# Replacements in an antibody Fv against tubulin-specific chaperone A

Target, tubulin-specific chaperone A: MSSTAELIKQCKVKTASVKRLHKEFLYYEKERDREQARVDKMKADNADASDLKQAENVLQESAMMIPQTRQRLEAAVAELQSFVSENEEDVKDTEELTAAKEMLAEIEKLFK

Starting heavy (HC) and light (LC) chains, each numbered sequentially: VH: EVQLVESGGGLVQPGGSLRLSCAASGFTFSDNRMSWVRQAPGKGLEWVSLIFVRSYTYYADSVKGRFIISRDNSKNTLYLQMNSLRAEDTAVYYCARVEFGFIMDVWGQGTTVTVSS VL: DIQLTQSPSFLSASVGDRVTITCRASQGISFDLAWYQQKPGKAPKLLIYGADVLESGVPSRFSGSGSGTEFKLTISSLQPEDFATYYCQQMYQYPRLTFGQGTRLEIK

Backbone model:
């Protein structure tokens, strides 16, 4: 009992969810890389042990968030893929379907 | 629905203490960093404190040594213990959920702290 | 700490106008900037993160641009509900997170 307007809305919402989780994943990778570089420099400079421990804790937290975000992203991608597979004809020729397919293609390149 | 509700504000004399609470619902509280941000009357936003998922804490210079951020994950609650209060601490205090990239994507409605003789 | 300076501090404009608010950082902060909207008596609301990424549910008339030391928030066609104070925030220096002083936008 879903109207075409409701399906278009669902397509947009599911695409936005994938887009946000993809950006979130990339931000945590950037955070981890920055903190790794900071820790490496502190070790090379023989920084205070307490300061190094604090920096290592930030690094560990950043690294922990990557697999959690990846799992959420993969679930959101699967949901969008299923939606497109089921409803493509009903939302054919819409900007929302085009955006969904573009987002899925972008994610596929990321995980190859 | 993601929701943050602050409480514990009030009127207090300089040198006094006050404890703010922030009750969280609608998300897995223990998975998020949390922050306090304040806004003095007619002024802009000022970051106060940040607590990490693993409970590492950070403070603005203006409150360091006087304020203590903490969390109780079993109660889905964030706290701010404010000691040695000064007139310049008078503000609306907001709690905020901190997401990826240190963005504050959900805010409470705030609780008012007034420090006055 | 990194200082953020917004300009103008106050802006008066008409419905339908294109409005631009600038945020300038005291040192390079890459793309690590967010914009918030705050209406009187309400909590701030996230509009834009990563300098130019629109938060979900934010109208498309809002956009962000810039990198390094100069950033802009643009409202392409001002609506009555856009009366608010706008703040930029940097997270380059996390865990220290600083805000700009704010830009108050009023309708003529």
């Amino acid at each position: 009992m879903s109207s075409t307007a409701e399906l278009i809305k669902q397509c947009k919402v599911k695409t936005a969810s994938v887009k946000r989780l993809h950006k979130e994943f990339l931000y945590y990778e950037k955070e981890r890389d920055r903190e790794q570089a900071r820790v490496d420099k502190m070790k090379a400079d023989n920084a205070d042990a307490s300061d190094l421990k604090q920096a290592e804790n930030v690094l560990q937290e950043s690294a922990m968030m990557i697999p959690q975000t990846r799992q959420r992203l993969e679930a959101a991608v699967a949901e969008l893929q299923s939606f497109v597979s089921e409803n493509e004809e009903d939302v054919k020729d819409t900007e929302e379907l085009t955006a969904a397919k573009e987002m899925l293609a972008e994610i596929e390149k990321l995980f190859k | 629905e993601v929701q943050l509700v602050e409480s514990g504000g009030g009127l207090v004399q300089p040198g006094g203490s006050l404890r703010l609470s922030c009750a969280a619902s609608g998300f897995t509280f223990s998975d998020n960093r949390m922050s306090w941000v304040r806004q003095a009357p007619g002024k802009g936003l000022e970051w106060v404190s940040l607590i990490f998922v693993r409970s590492y804490t950070y403070y603005a210079d203006s409150v360091k040594g006087r304020f203590i951020i903490s969390r109780d994950n079993s109660k889905n609650t964030l706290y701010l213990q404010m000691n040695s209060l000064r007139a310049e601490d008078t503000a609306v205090y907001y709690c905020a959920r901190v997401e990826f990239g240190f963005i504050m994507d959900v805010w409470g409605q705030g609780t008012t702290v007034t420090v006055s003789s | 700490d990194i200082q953020l300076t917004q300009s103008p501090s106050f802006l008066s404009a008409s419905v339908g106008d294109r409005v631009t608010i600038t945020c300038r950082a005291s040192q390079g902060i890459s793309f690590d900037l967010a914009w918030y909207q705050q209406k009187p008596g309400k909590a701030p609301k996230l509009l834009i993160y990563g300098a130019d990424v629109l938060e979900s549910g934010v109208p498309s008339r809002f956009s962000g641009s810039g990198s390094g030391t100069e950033f802009k928030l643009t409202i392409s066609s001002l609506q009555p509900e856009d009366f608010a104070t706008y703040y930029c925030q940097q997270m380059y220096q996390y865990p220290r997170l600083t805000f700009g002083q704010g830009t108050r936008l009023e309708i003529k």

Nothing here was measured; all structures and effects on binding came from computational prediction.

## Design 1

HC V53T + HC G101T altered a CDR-H2 valine that packed against target E61 and M64, and a CDR-H3 glycine that grazed target Y27. Predicted binding was down from the starting Fv, which remained the template (the best design so far). The complex could not be modelled confidently, leaving the cause unclear.

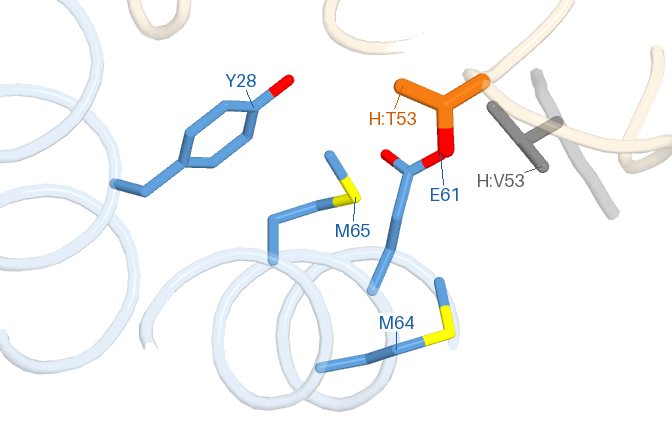
HC V53T near target Y28, E61, M64 and M65, with the old side chain gray, the new one orange and target residues blue. Dashes in these pictures mark polar contacts in a single prediction; the text follows the consensus of the predictions, so the two can differ.

## Design 2

In HC R54K + LC Y94W, the outgoing CDR-H2 arginine had hydrogen-bonded to target Q60 and E61, and the CDR-L3 tyrosine to target E35. The predicted effect on affinity was beneficial, and this became the template. HC K54 traded Q60 for packing on target M64, while LC W94 kept E35 and reached target R38. Either added contact could have helped.

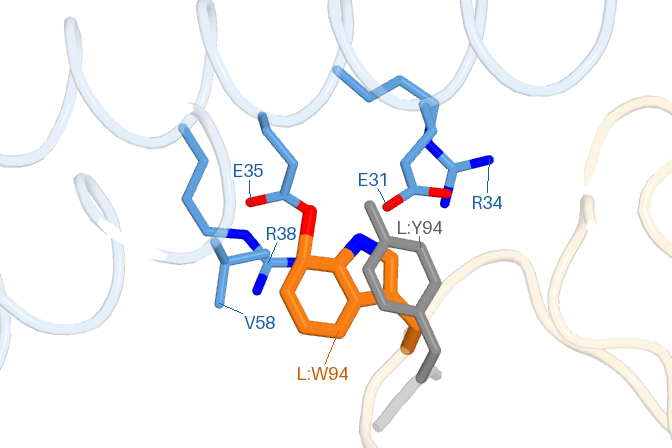
LC Y94W beside target E31, R34, E35 and R38.

## Design 3

HC F100K replaced a CDR-H3 ring lying against target R20, E24, Y27 and Y28. The binder was predicted to lose affinity relative to the template. Lysine packed only on E24, the pose shifted, and LC E55 lost its salt bridge to R20. A flexible chain probably could not match the ring's broad surface.

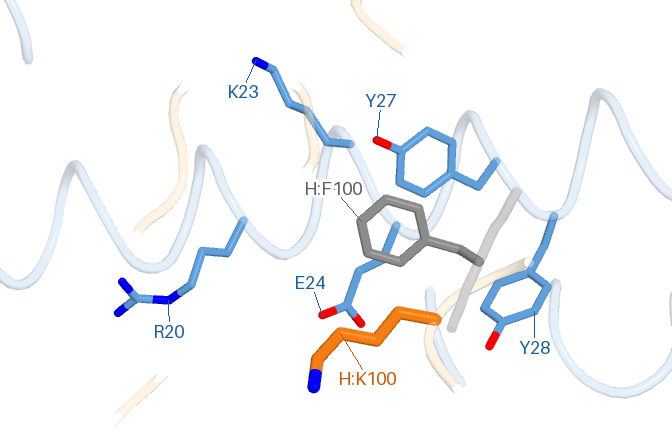
HC F100K among target R20, E24, Y27 and Y28.

## Design 4

HC V53R lengthened a residue that packed on target E61 and made a backbone hydrogen bond with it. Predicted binding was sharply up, making this the template. Arginine kept those contacts, took over the E61 salt bridge from HC R33, hydrogen-bonded to target Y28 and packed on target M65. Its long stem and charged tip apparently suited this partly greasy, partly acidic patch.

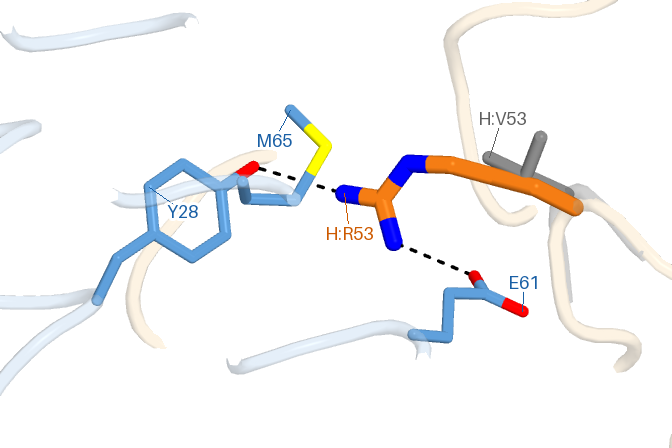
HC V53R with target Y28, E61 and M65.

## Design 5

HC R53Y + HC G101R changed the arginine spanning target Y28, E61 and M65, and the glycine skimming target Y27 and E31. The expected effect was strongly detrimental. In a different pose, HC R101 packed on Y27 and Y28 and paired with E31, but HC Y53 had no stable contact. The new salt bridge seemingly did not compensate for the disrupted arrangement.

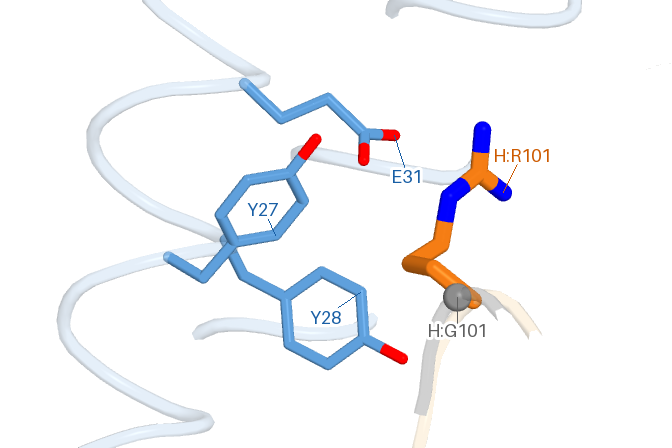
HC G101R near target Y27, Y28 and E31, with the two binders superposed.

## Design 6

LC S30G + LC Y92R involved a CDR-L1 serine that brushed target R34 and a CDR-L3 tyrosine packed against it. The model indicated a loss in affinity relative to the template. LC G30 made no lasting contact, and LC R92 scarcely reached R34. Like-charge repulsion may have contributed, as may the glycine's flexibility.

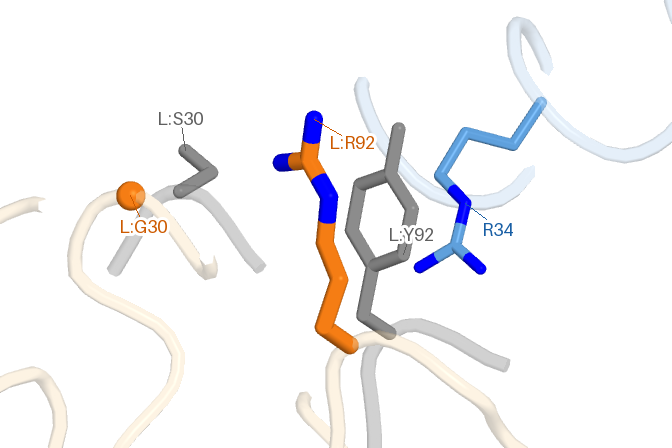
LC Y92R and LC S30G beside target R34.

## Design 7

HC F102Q exchanged a CDR-H3 ring resting on target E31 for an amide. Predicted binding was far down. Glutamine found no steady partner, and packing was also lost at target Q54 and between LC Y49 and target Y27. The ring probably helped seat the wider interface, which new contacts elsewhere did not rescue.

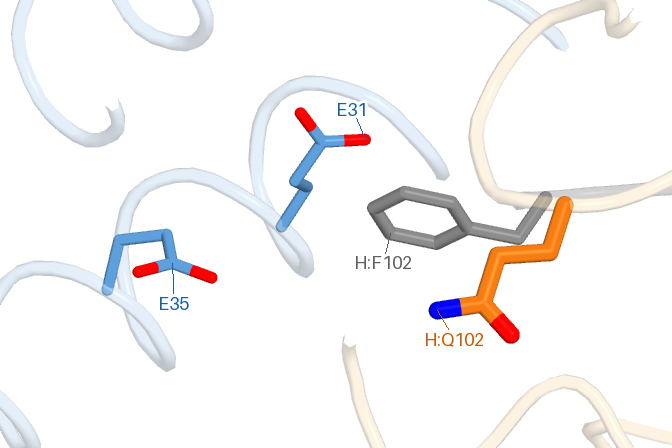
HC F102Q near target E31 and E35.

## Design 8

HC R53W + LC P95W put tryptophans in place of the arginine holding target Y28, E61 and M65, and a CDR-L3 proline just touching target R38. The computed effect on affinity was severely detrimental. No reliable pose emerged; lost arginine contacts, crowding or a loop loosened without its proline were all possible causes.

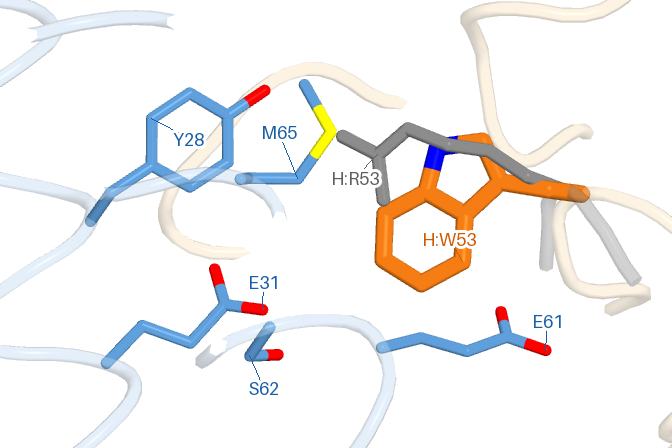
HC R53W among target Y28, E31, E61 and M65.

## Design 9

LC G50W enlarged a CDR-L2 glycine that lay close to target Y27 with little contact. The binder was expected to show a large loss in affinity. Its placement became uncertain, so contacts offered no explanation. Glycine may have left necessary room or allowed a particular backbone shape.

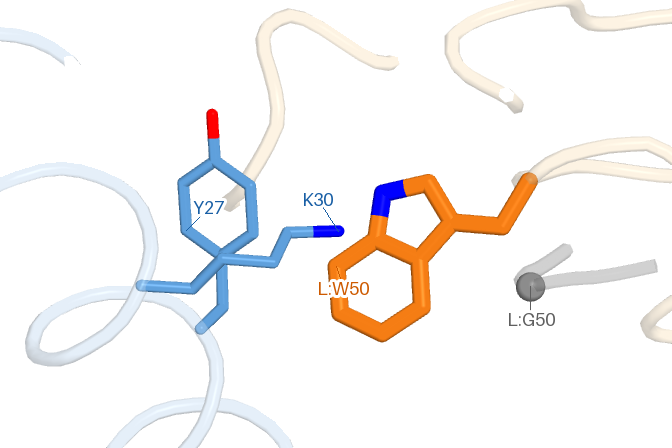
LC G50W beside target Y27 and K30.

## Design 10

HC R53I + LC Y92F replaced the arginine bridging target Y28, E61 and M65, and the tyrosine lying on target R34. Modelled binding fell well below the template's. Isoleucine reached only E61, much as valine had, and LC F92 made a backbone hydrogen bond with R34 in place of packing. The shorter reach at HC 53 was a likely, though not isolated, cause.

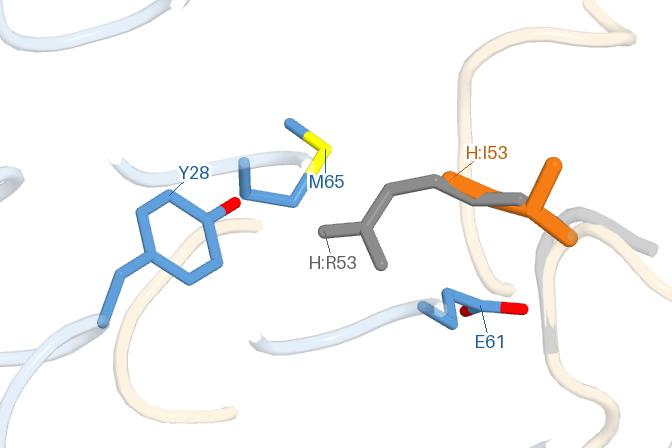
HC R53I with target Y28, E61 and M65.

## Design 11

HC F100H put a smaller, polar ring where phenylalanine covered target R20, E24, Y27 and Y28. The predicted effect was markedly detrimental. Histidine retained only E24 and Y28, and the salt bridge from HC D105 to R20 disappeared. Together with the lysine result, this suggested that the site needed a broad nonpolar face.

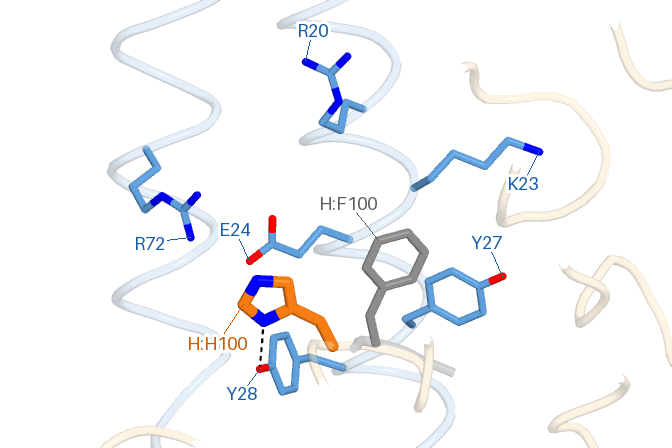
HC F100H among target R20, E24, Y27 and Y28.

## Design 12

HC R53F + HC Y56V changed the arginine contacting target Y28, E61 and M65, and a CDR-H2 tyrosine packed on target Q54, N57 and V58. Affinity was predicted to be about at parity with the template, which was retained. HC F53 packed on E61, M64 and M65, and HC V56 on N57, V58 and E61, while the loop let go of Q54. Closer packing around E61 and the methionines may have offset the lost polar bonds.

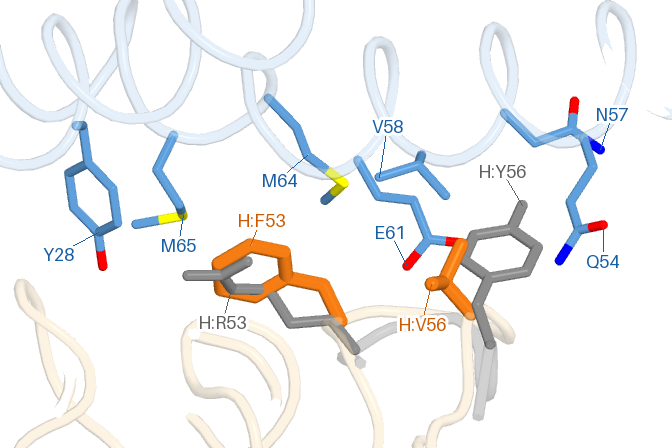
HC R53F and HC Y56V along target Q54, N57, V58, E61, M64 and M65.

## Design 13

HC G101R + LC Y49F altered the glycine bordering target Y27 and E31, and a framework tyrosine packed on Y27. Computed binding was steeply down, and no trustworthy pose was found. Every design that enlarged HC G101 had fared worse, suggesting limited room, although each also carried another replacement.

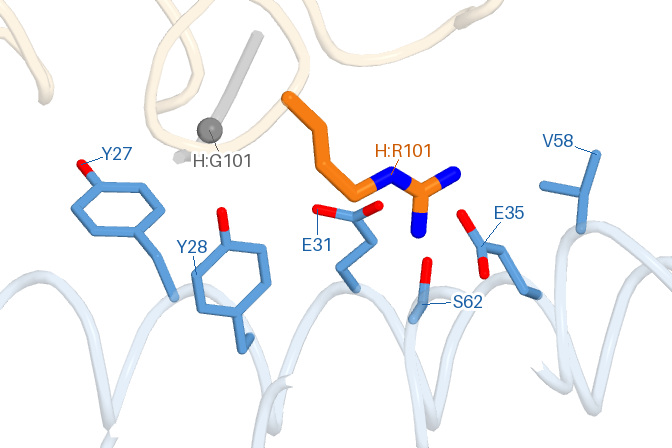
HC G101R near target Y27, Y28 and E31, overlaid on the template's pose.

## Design 14

LC Y49D + LC Y92G removed the rings lying on target Y27 and R34, respectively. The expected effect on affinity was heavily detrimental. LC D49 formed a salt bridge with target K23 and LC G92 a backbone hydrogen bond with R34, but both rings' packing vanished, as did that of HC F102 on target E31. An exposed ion pair was probably a poor substitute.

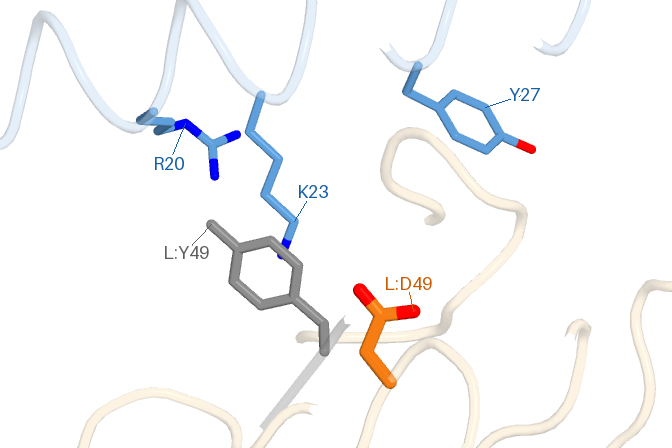
LC Y49D beside target R20, K23 and Y27.

## Design 15

HC F52Y + LC W94Y added a hydroxyl to the CDR-H2 ring on target V58 and E61, and reverted the tryptophan on target E35, R38 and V58. The binder was predicted to gain affinity and became the template. HC Y52 kept the same partners. LC Y94 packed along target E31, R34, E35 and R38, hydrogen-bonding to E35 and the backbone of E31. That richer network may have helped, though neither replacement was tested alone.

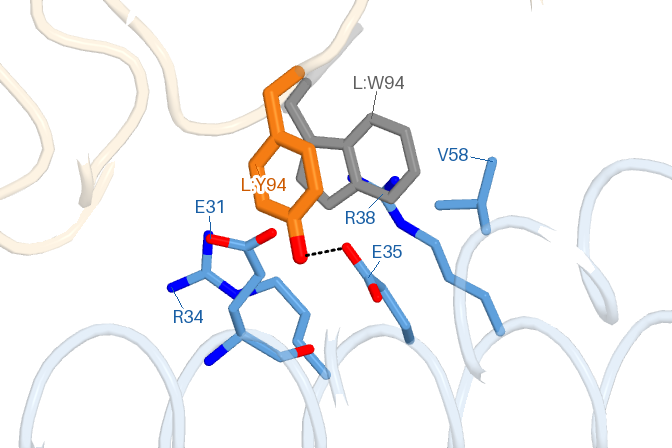
LC W94Y with target E31, R34, E35 and R38.

## Design 16

HC Y58W + LC D32N replaced a CDR-H2 tyrosine hydrogen-bonded to target Q54, and a CDR-L1 aspartate salt-bridged to target K30 and R34. Predicted binding was far down from the template, with no dependable pose. Neutralizing the aspartate would remove its charge pairing, but the bulkier ring might also have been responsible.

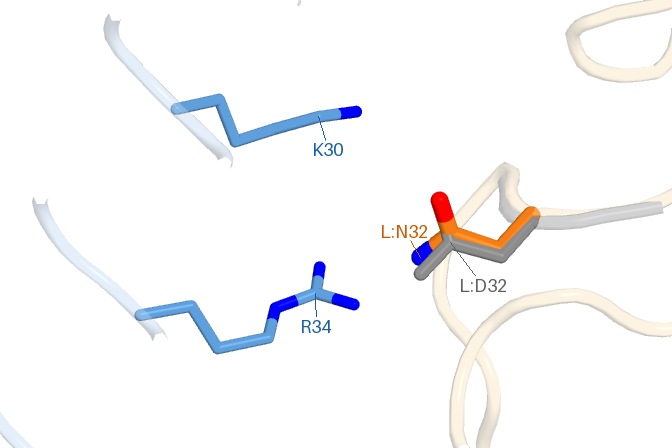
LC D32N near target K30 and R34, overlaid on the template's pose.

## What the target wants from a binder

Design 15 was the best overall, with a confidently modelled interface and predicted binding far above the starting Fv's. It carried HC F52Y + HC V53R + HC R54K, with LC 94 back to tyrosine.

Final sequences: VH: EVQLVESGGGLVQPGGSLRLSCAASGFTFSDNRMSWVRQAPGKGLEWVSLIYRKSYTYYADSVKGRFIISRDNSKNTLYLQMNSLRAEDTAVYYCARVEFGFIMDVWGQGTTVTVSS VL: DIQLTQSPSFLSASVGDRVTITCRASQGISFDLAWYQQKPGKAPKLLIYGADVLESGVPSRFSGSGSGTEFKLTISSLQPEDFATYYCQQMYQYPRLTFGQGTRLEIK

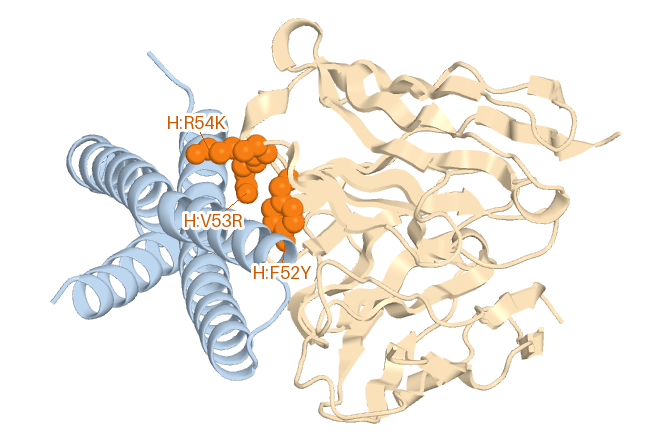
The final complex, with the target pale blue, the binder pale orange and side chains differing from the start as orange spheres.

On this helical surface, the predictions favored a long side chain at HC 53 that reached target E61 and M65. Arginine, which also bonded to target Y28, gave the clearest gain; phenylalanine held level alongside HC Y56V. They also favored phenylalanine at HC 100, across target R20, E24, Y27 and Y28, and at HC 102, against target E31.

Evidence from paired replacements was less direct. It supported tyrosines at HC 52, HC 58, LC 49, LC 92 and LC 94, lysine at HC 54, and an acidic LC D32 facing target K30 and R34. HC D105 and LC E55, never varied, supplied negative charge opposite target R20.

The predictions argued against polar replacements for the CDR-H3 rings, bulk at LC G50 and probably HC G101, and giving up aromatic packing for a new salt bridge.